# Fitting a minibinder to peptide deformylase

This site on bacterial peptide deformylase posed a mixed chemical problem: nonpolar side chains to cover, backbone groups needing hydrogen-bond partners, and charged residues close beside both.

Target sequence: MAVRAIVVYPHPVLTTPTREVETVDDDLRALVDDMIETMRAERGVGLAANQVGQSVRLMVVDVSAGEDPEALTVLVNPRVVETSGRQNGEEGCLSFPGIFENITRPQRVVVEATRLDGQSVRVEGEDFFARALLHEIDHLDGIVFLQRMSPLKRRLVQRQIRRLEQAGQWPESVMPDATASTEG

Starting minibinder: MSEEEREREELIREVRREFLRLKREGGDDSEIRERIRELFEEARARGIPLSELPGRPEFREFMEAIRSGLSPEARSAVQAILFRLLGLRL

Co-folded model of the target and the binder:
């Protein structure tokens, strides 16, 4: 069980749709364990597998930030089947350190997915949970939250990131093949 | 209990009291949201360490009060702001 490096924008793994999981096996379960540890260590309430360099359709969400074991949601091959309502609120993303913007999302979402035990599941989310689910599913579709901003805000944020890069204040993405593995 | 833990507990109790007061006085959701943001930003500016708050029972009680006392849209917005101020991200 190991904390993995977070991949930051503009690494191409973040804008490439993930590959569907064919089999829920022990390698996938080990990745889930690492993703949960990474989410906790990085102080996230959601994480998609491509944010740790693994282009597979797998995500974790825990809006309780570890306070309620029943709030931990692990979804394999999630698909949005229904949305309704609207909400506007700030989003931040582990792959965009220090960037926060208001993002409009459906207020409610229904997601179909597979659990780690192989069973189908239907998850209904409202409010912040819906926002978290949709944010992570976007990642798995190769969509970063910049693309949910207005064209003007998107340009301003991209310029901000370029300034931080030029000043040496934006993290350099770790190449996936440079990631150290630790046997737990 | 350490001095920092005591400060965090007192902060959360103060924020909860202020939330409940504004609800009783008929404050609308926008005013309550902004006041809560201000209290946490002020505490952060004073150097009160906020990173351990999600693990505290008093924080859980406060989040439950918000959930029951605000419209769905307003509680979602407050939760997003609080998570940002606590350093939590999607």

All structures and changes in binding were computed, and none was confirmed by measurement. Each candidate was made from the current lead, the best design so far, and compared with it. Residues below belong to the binder unless assigned to the target.

## Helix 4 and its neighbors

The first candidate carried L86Y, which lowered predicted affinity relative to the starting design. L86, at the end of helix 4, had made a backbone hydrogen bond to target R43. Tyrosine has the same backbone, so its ring may have fitted poorly, but no reliable pose emerged to show this.

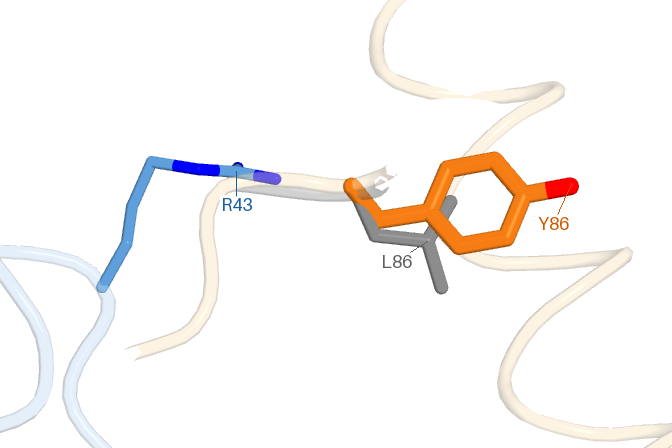
L86Y beside target R43, with the old side chain gray, the new one orange and the target blue. Dashes in these pictures mark polar contacts in a single prediction; only those that persist from model to model count as bonds in the text.

The R75A and L86H variant showed reduced predicted binding. In helix 4, alanine removed the charge behind R75's salt bridge to target D127, while histidine put a ring at position 86. The complex was uncertain, and either substitution could have been responsible.

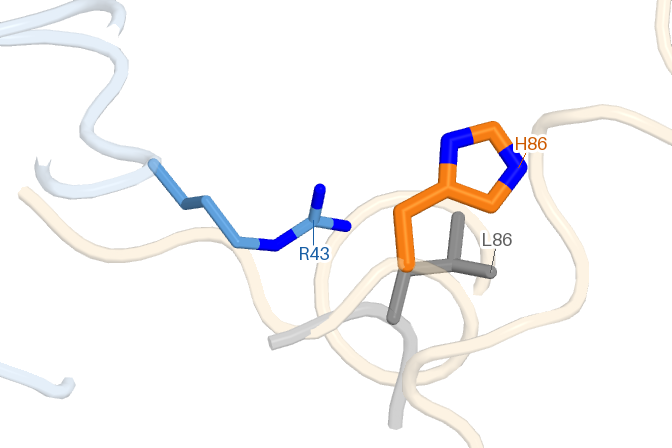
L86H beside target R43.

With G55K and Q79E applied, modelled binding was enhanced, and this candidate became the current lead. Loop residue G55 had grazed target E67, whereas K55 found no steady partner. In helix 4, E79 rested against target F128 as glutamine had. Both substitutions altered charge, but the contacts did not explain the gain.

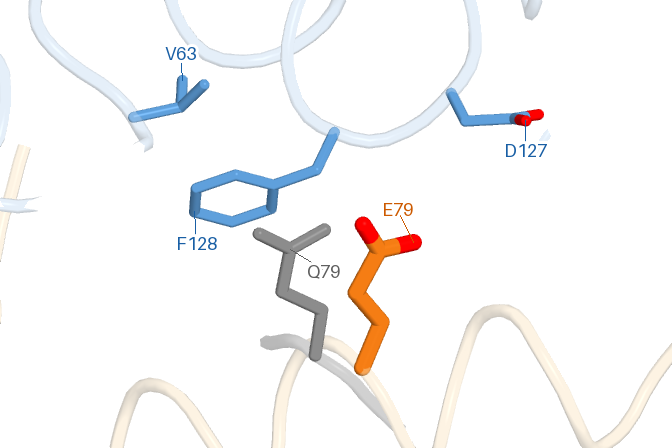
Q79E with target V63, D127 and F128.

## The C-terminal loop

For R89L, the prediction was much weaker binding. R89 had hydrogen-bonded backbone to backbone with target R43 and V45 and lain against target G92, C93, L94 and F100. The leucine variant could not be placed reliably, suggesting that arginine's length or charge mattered even though those hydrogen bonds used the main chain.

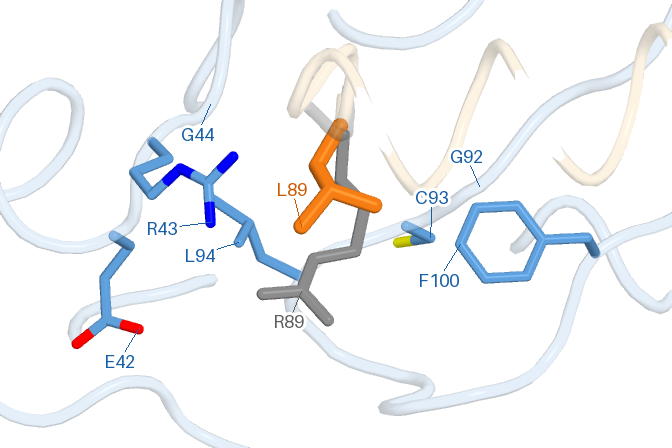
R89L with target R43, G92, C93, L94 and F100.

The L88G candidate was computed to bind far less strongly than the current lead. L88 had covered target R43, V45 and A65, and no dependable pose remained without it. Glycine offers no side chain for such packing and makes a loop more flexible, and both effects probably hurt.

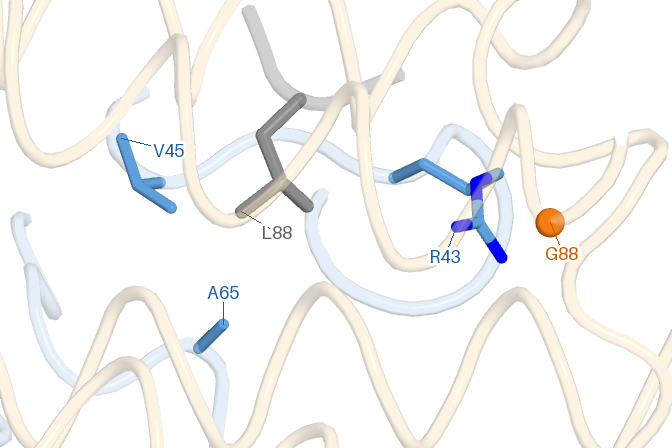
L88G laid onto the earlier design's pose, with target R43, V45 and A65.

## The surface around target V45 and F128

Next came F83L, which lowered predicted affinity. From helix 4, F83 had touched target V45 and F128, both nonpolar. Leucine is also hydrophobic, but its shorter, branched shape may have suited that surface less well. Its own contacts could not be established.

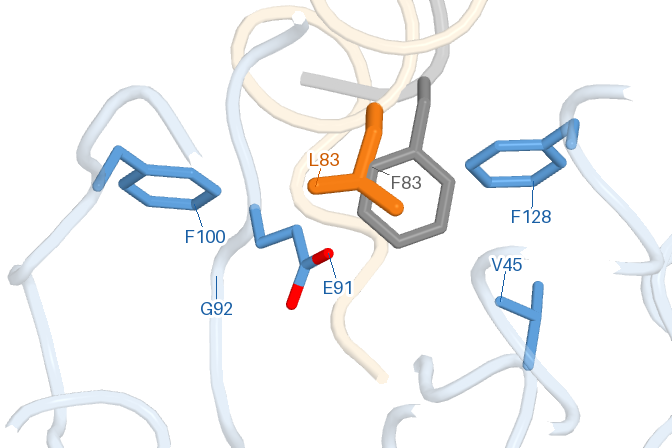
F83L with target V45, F100 and F128.

The E9V and L90W variant showed greatly reduced binding in the prediction, with no trustworthy pose. E9, in helix 1, had formed a salt bridge with target R43 that valine cannot make. The terminal L90 had nestled among target E91, F128, R131, A132 and H135, its backbone hydrogen-bonded to those of target G92 and L94. Tryptophan was plausibly too large for that pocket, although the lost charge may also have contributed.

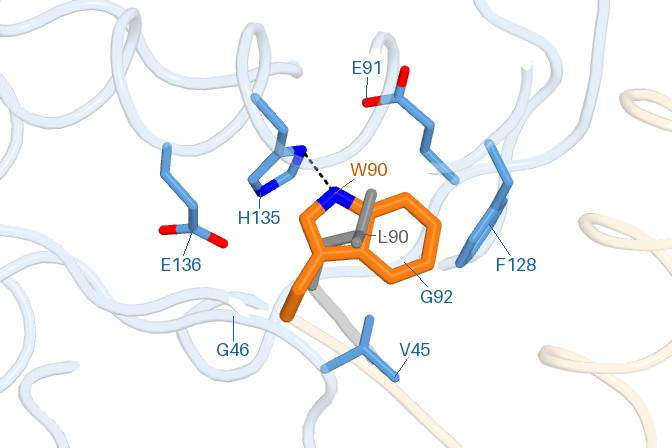
L90W with target V45, E91, G92, F128 and H135.

With E79R and F83Y applied, binding was expected to fall sharply. Both original residues had leaned on target F128, and F83 on target V45 too. One substitution reversed a charge and the other brought a hydroxyl to a nonpolar contact. Either could have been costly, and the new geometry was unresolved.

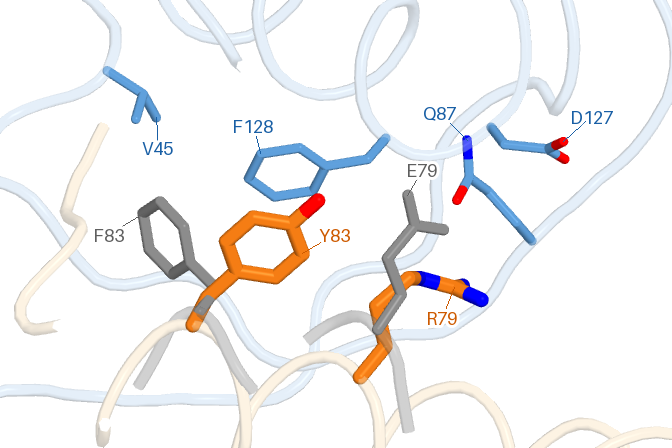
F83Y and E79R with target V45, Q87, D127 and F128.

For E79F with L88F, the computed verdict was weaker binding. Rings replaced the glutamate beside target F128 and the leucine against target R43, V45 and A65. Extra hydrophobic surface helps only where it fits, and without a credible pose neither ring could be singled out.

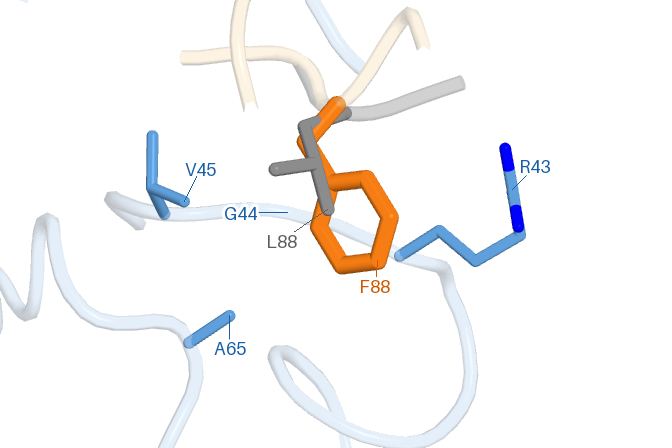
L88F with target R43, G44, V45 and A65.

The candidate combining F83R and L90F was predicted to bind far less strongly than the current lead. It introduced a charge where F83 had met target V45 and F128, and a rigid ring where L90 had occupied the pocket. Burying the charge or crowding the pocket could explain the loss, but the binder's placement was uncertain.

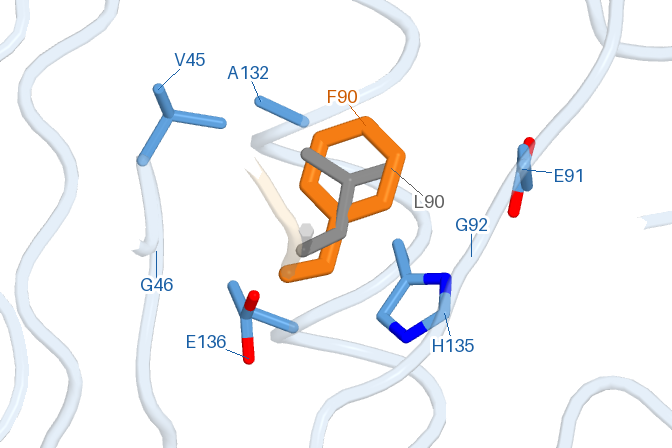
L90F with target V45, E91, G92, A132 and H135.

## Polar contacts along helix 4

Then came S76G, which raised predicted affinity and joined the current lead. S76 had hydrogen-bonded to target Q87, while G76 only brushed target Q87 and D127. Elsewhere, binder R67 gained a salt bridge to target D127. Removing the side chain perhaps let the binder settle in a way that outweighed the lost bond.

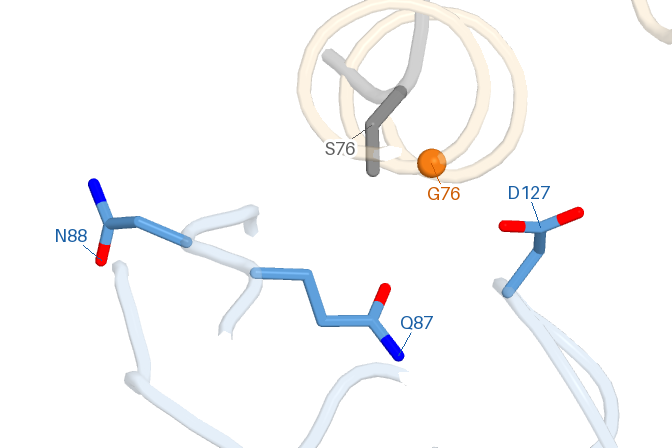
S76G with target Q87, N88 and D127.

The R84Y and L90E variant showed much poorer modelled binding and no well-defined pose. R84 had paired with the charge of target E90 and lain against target F100, and tyrosine could not preserve that salt bridge. Glutamate at position 90 meanwhile offered a carboxylate, costly to strip of water, to a pocket that had held leucine. The two effects were not separated.

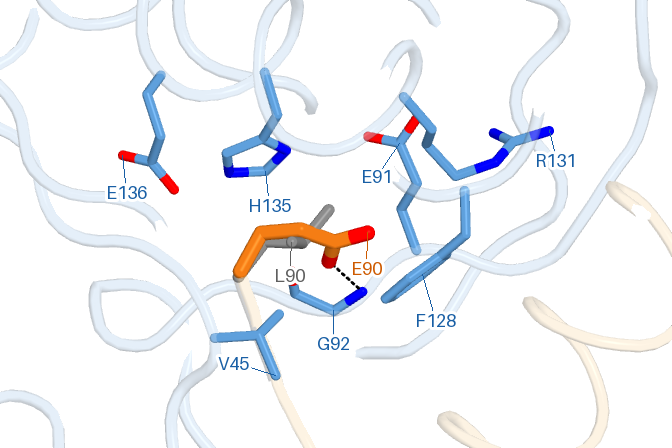
L90E with target E91, F128, R131, H135 and E136.

## Where helix 4 meets the terminal loop

With F83V applied, predicted binding dropped steeply. In the current lead, F83 spanned target V45, V63 and F128. The variant's contacts were unreliable, but valine is shorter still than leucine and its loss was larger, suggesting that this position needed reach.

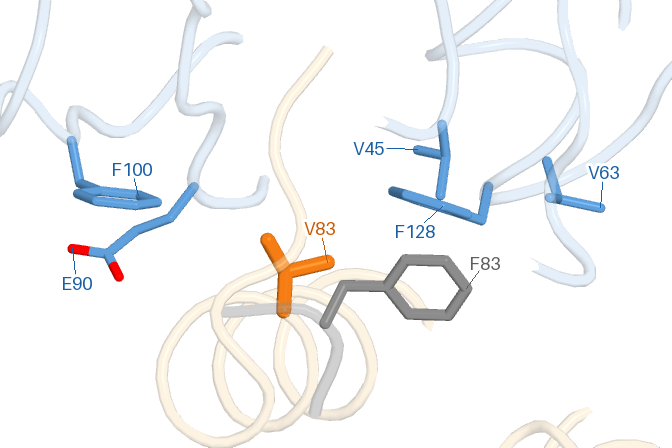
F83V with target V45, V63 and F128.

For L86M, the prediction was stronger binding, and the substitution was carried forward. M86 kept the backbone hydrogen bond to target R43, so the contacts offered no explanation. A flexible, unbranched chain may have been easier to accommodate here than leucine or the rings tried earlier.

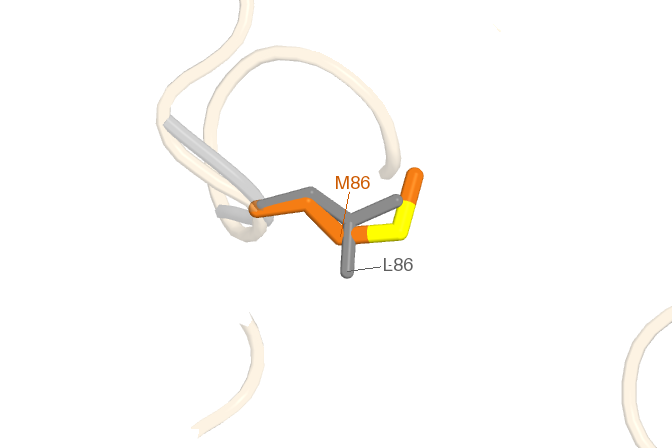
L86M, with no target residue close enough to be drawn.

The candidate with F83M and L90V was computed to bind about as strongly as the current lead and was not retained. M83 touched target V63 and F128 but lost target V45. V90 stayed in the pocket, giving up contact with target R131 and the backbone bond to target L94. Binder R89 picked up packing against target G92 and C93, which may have compensated.

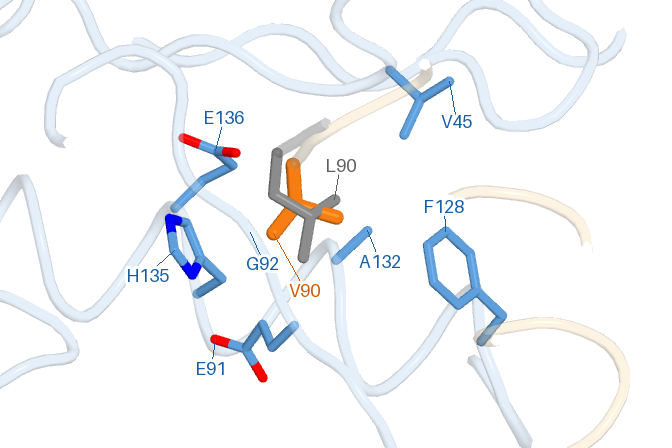
L90V with target E91, G92, F128, A132 and H135.

Pairing F83M with L88F raised predicted affinity, and both entered the current lead. M83 kept only target F128, while F88 covered target R43, V45 and A65 as leucine had. Binder R89 gained contact with target C93, and binder L90 with target V45, so the loop may have seated more snugly. Neither substitution was tried alone, and their different outcomes with other partners left the credit with the pair.

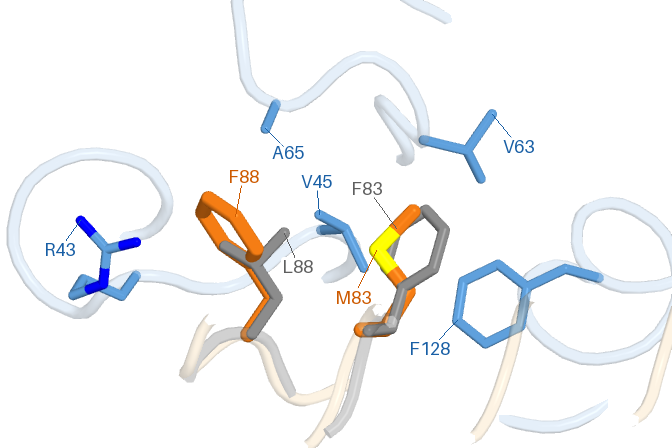
L88F and F83M with target R43, V45, V63, A65 and F128.

## The loop beside target R43

The S51R variant showed essentially unchanged predicted binding, so the current lead stood. Loop residue S51 had made only glancing contact with target R43. R51 lay against it but brought positive charges together, and repulsion may have cancelled the added packing.

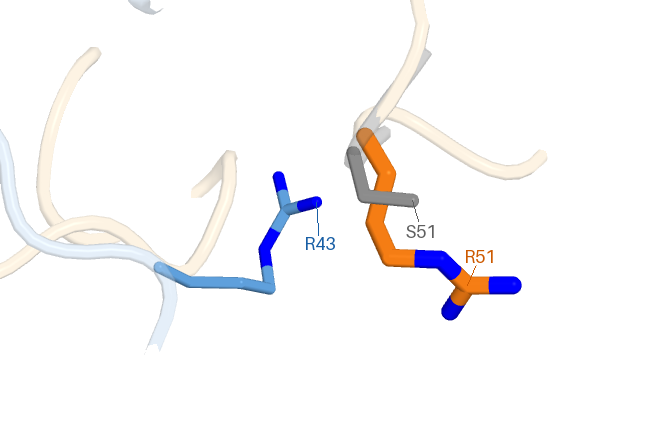
S51R beside target R43.

## The whole interface

The best design carried G55K, S76G, Q79E, F83M, L86M and L88F: MSEEEREREELIREVRREFLRLKREGGDDSEIRERIRELFEEARARGIPLSELPKRPEFREFMEAIRSGLSPEARGAVEAILMRLMGFRL

It was predicted to bind far better than the start, with a confidently modelled interface. Binder R37 and R84 formed salt bridges with target E90, and binder R75 with target E126 and D127. K55 now touched target E67, while the earlier R67 bridge no longer appeared.

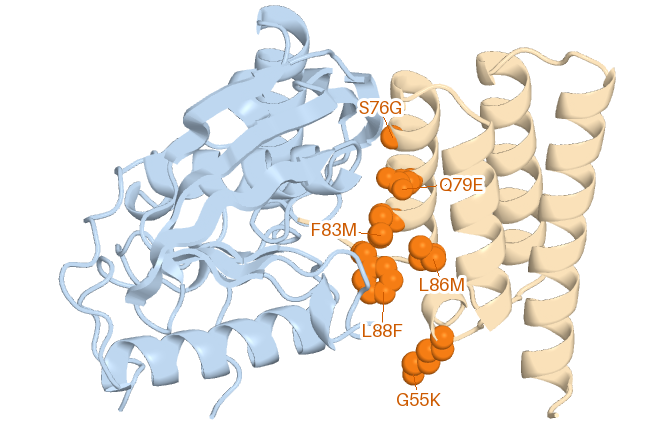
The final complex, with the target pale blue, the binder pale orange and side chains that differ from the start as orange spheres.

The predictions favored an interface carried by helix 4 and the terminal loop, with backbone hydrogen bonds from positions 86, 89 and 90. In the loop, they favored a large hydrophobic residue at 88, arginine at 89 and a modest aliphatic residue such as leucine at 90. Position 83 did best with nonpolar reach toward target F128, from phenylalanine or, alongside F88, methionine. Glycine was preferred at 76 and methionine at 86, K55 and E79 helped as a pair, and every lead kept arginines at 75 and 84 facing the target's acidic residues.

The predictions argued against glycine at 88, leucine at 89, shorter branched side chains at 83 and tyrosine at 86. Aromatic or acidic residues at 90 and polar or charged ones at 83 also looked best avoided, although that evidence came only from paired substitutions.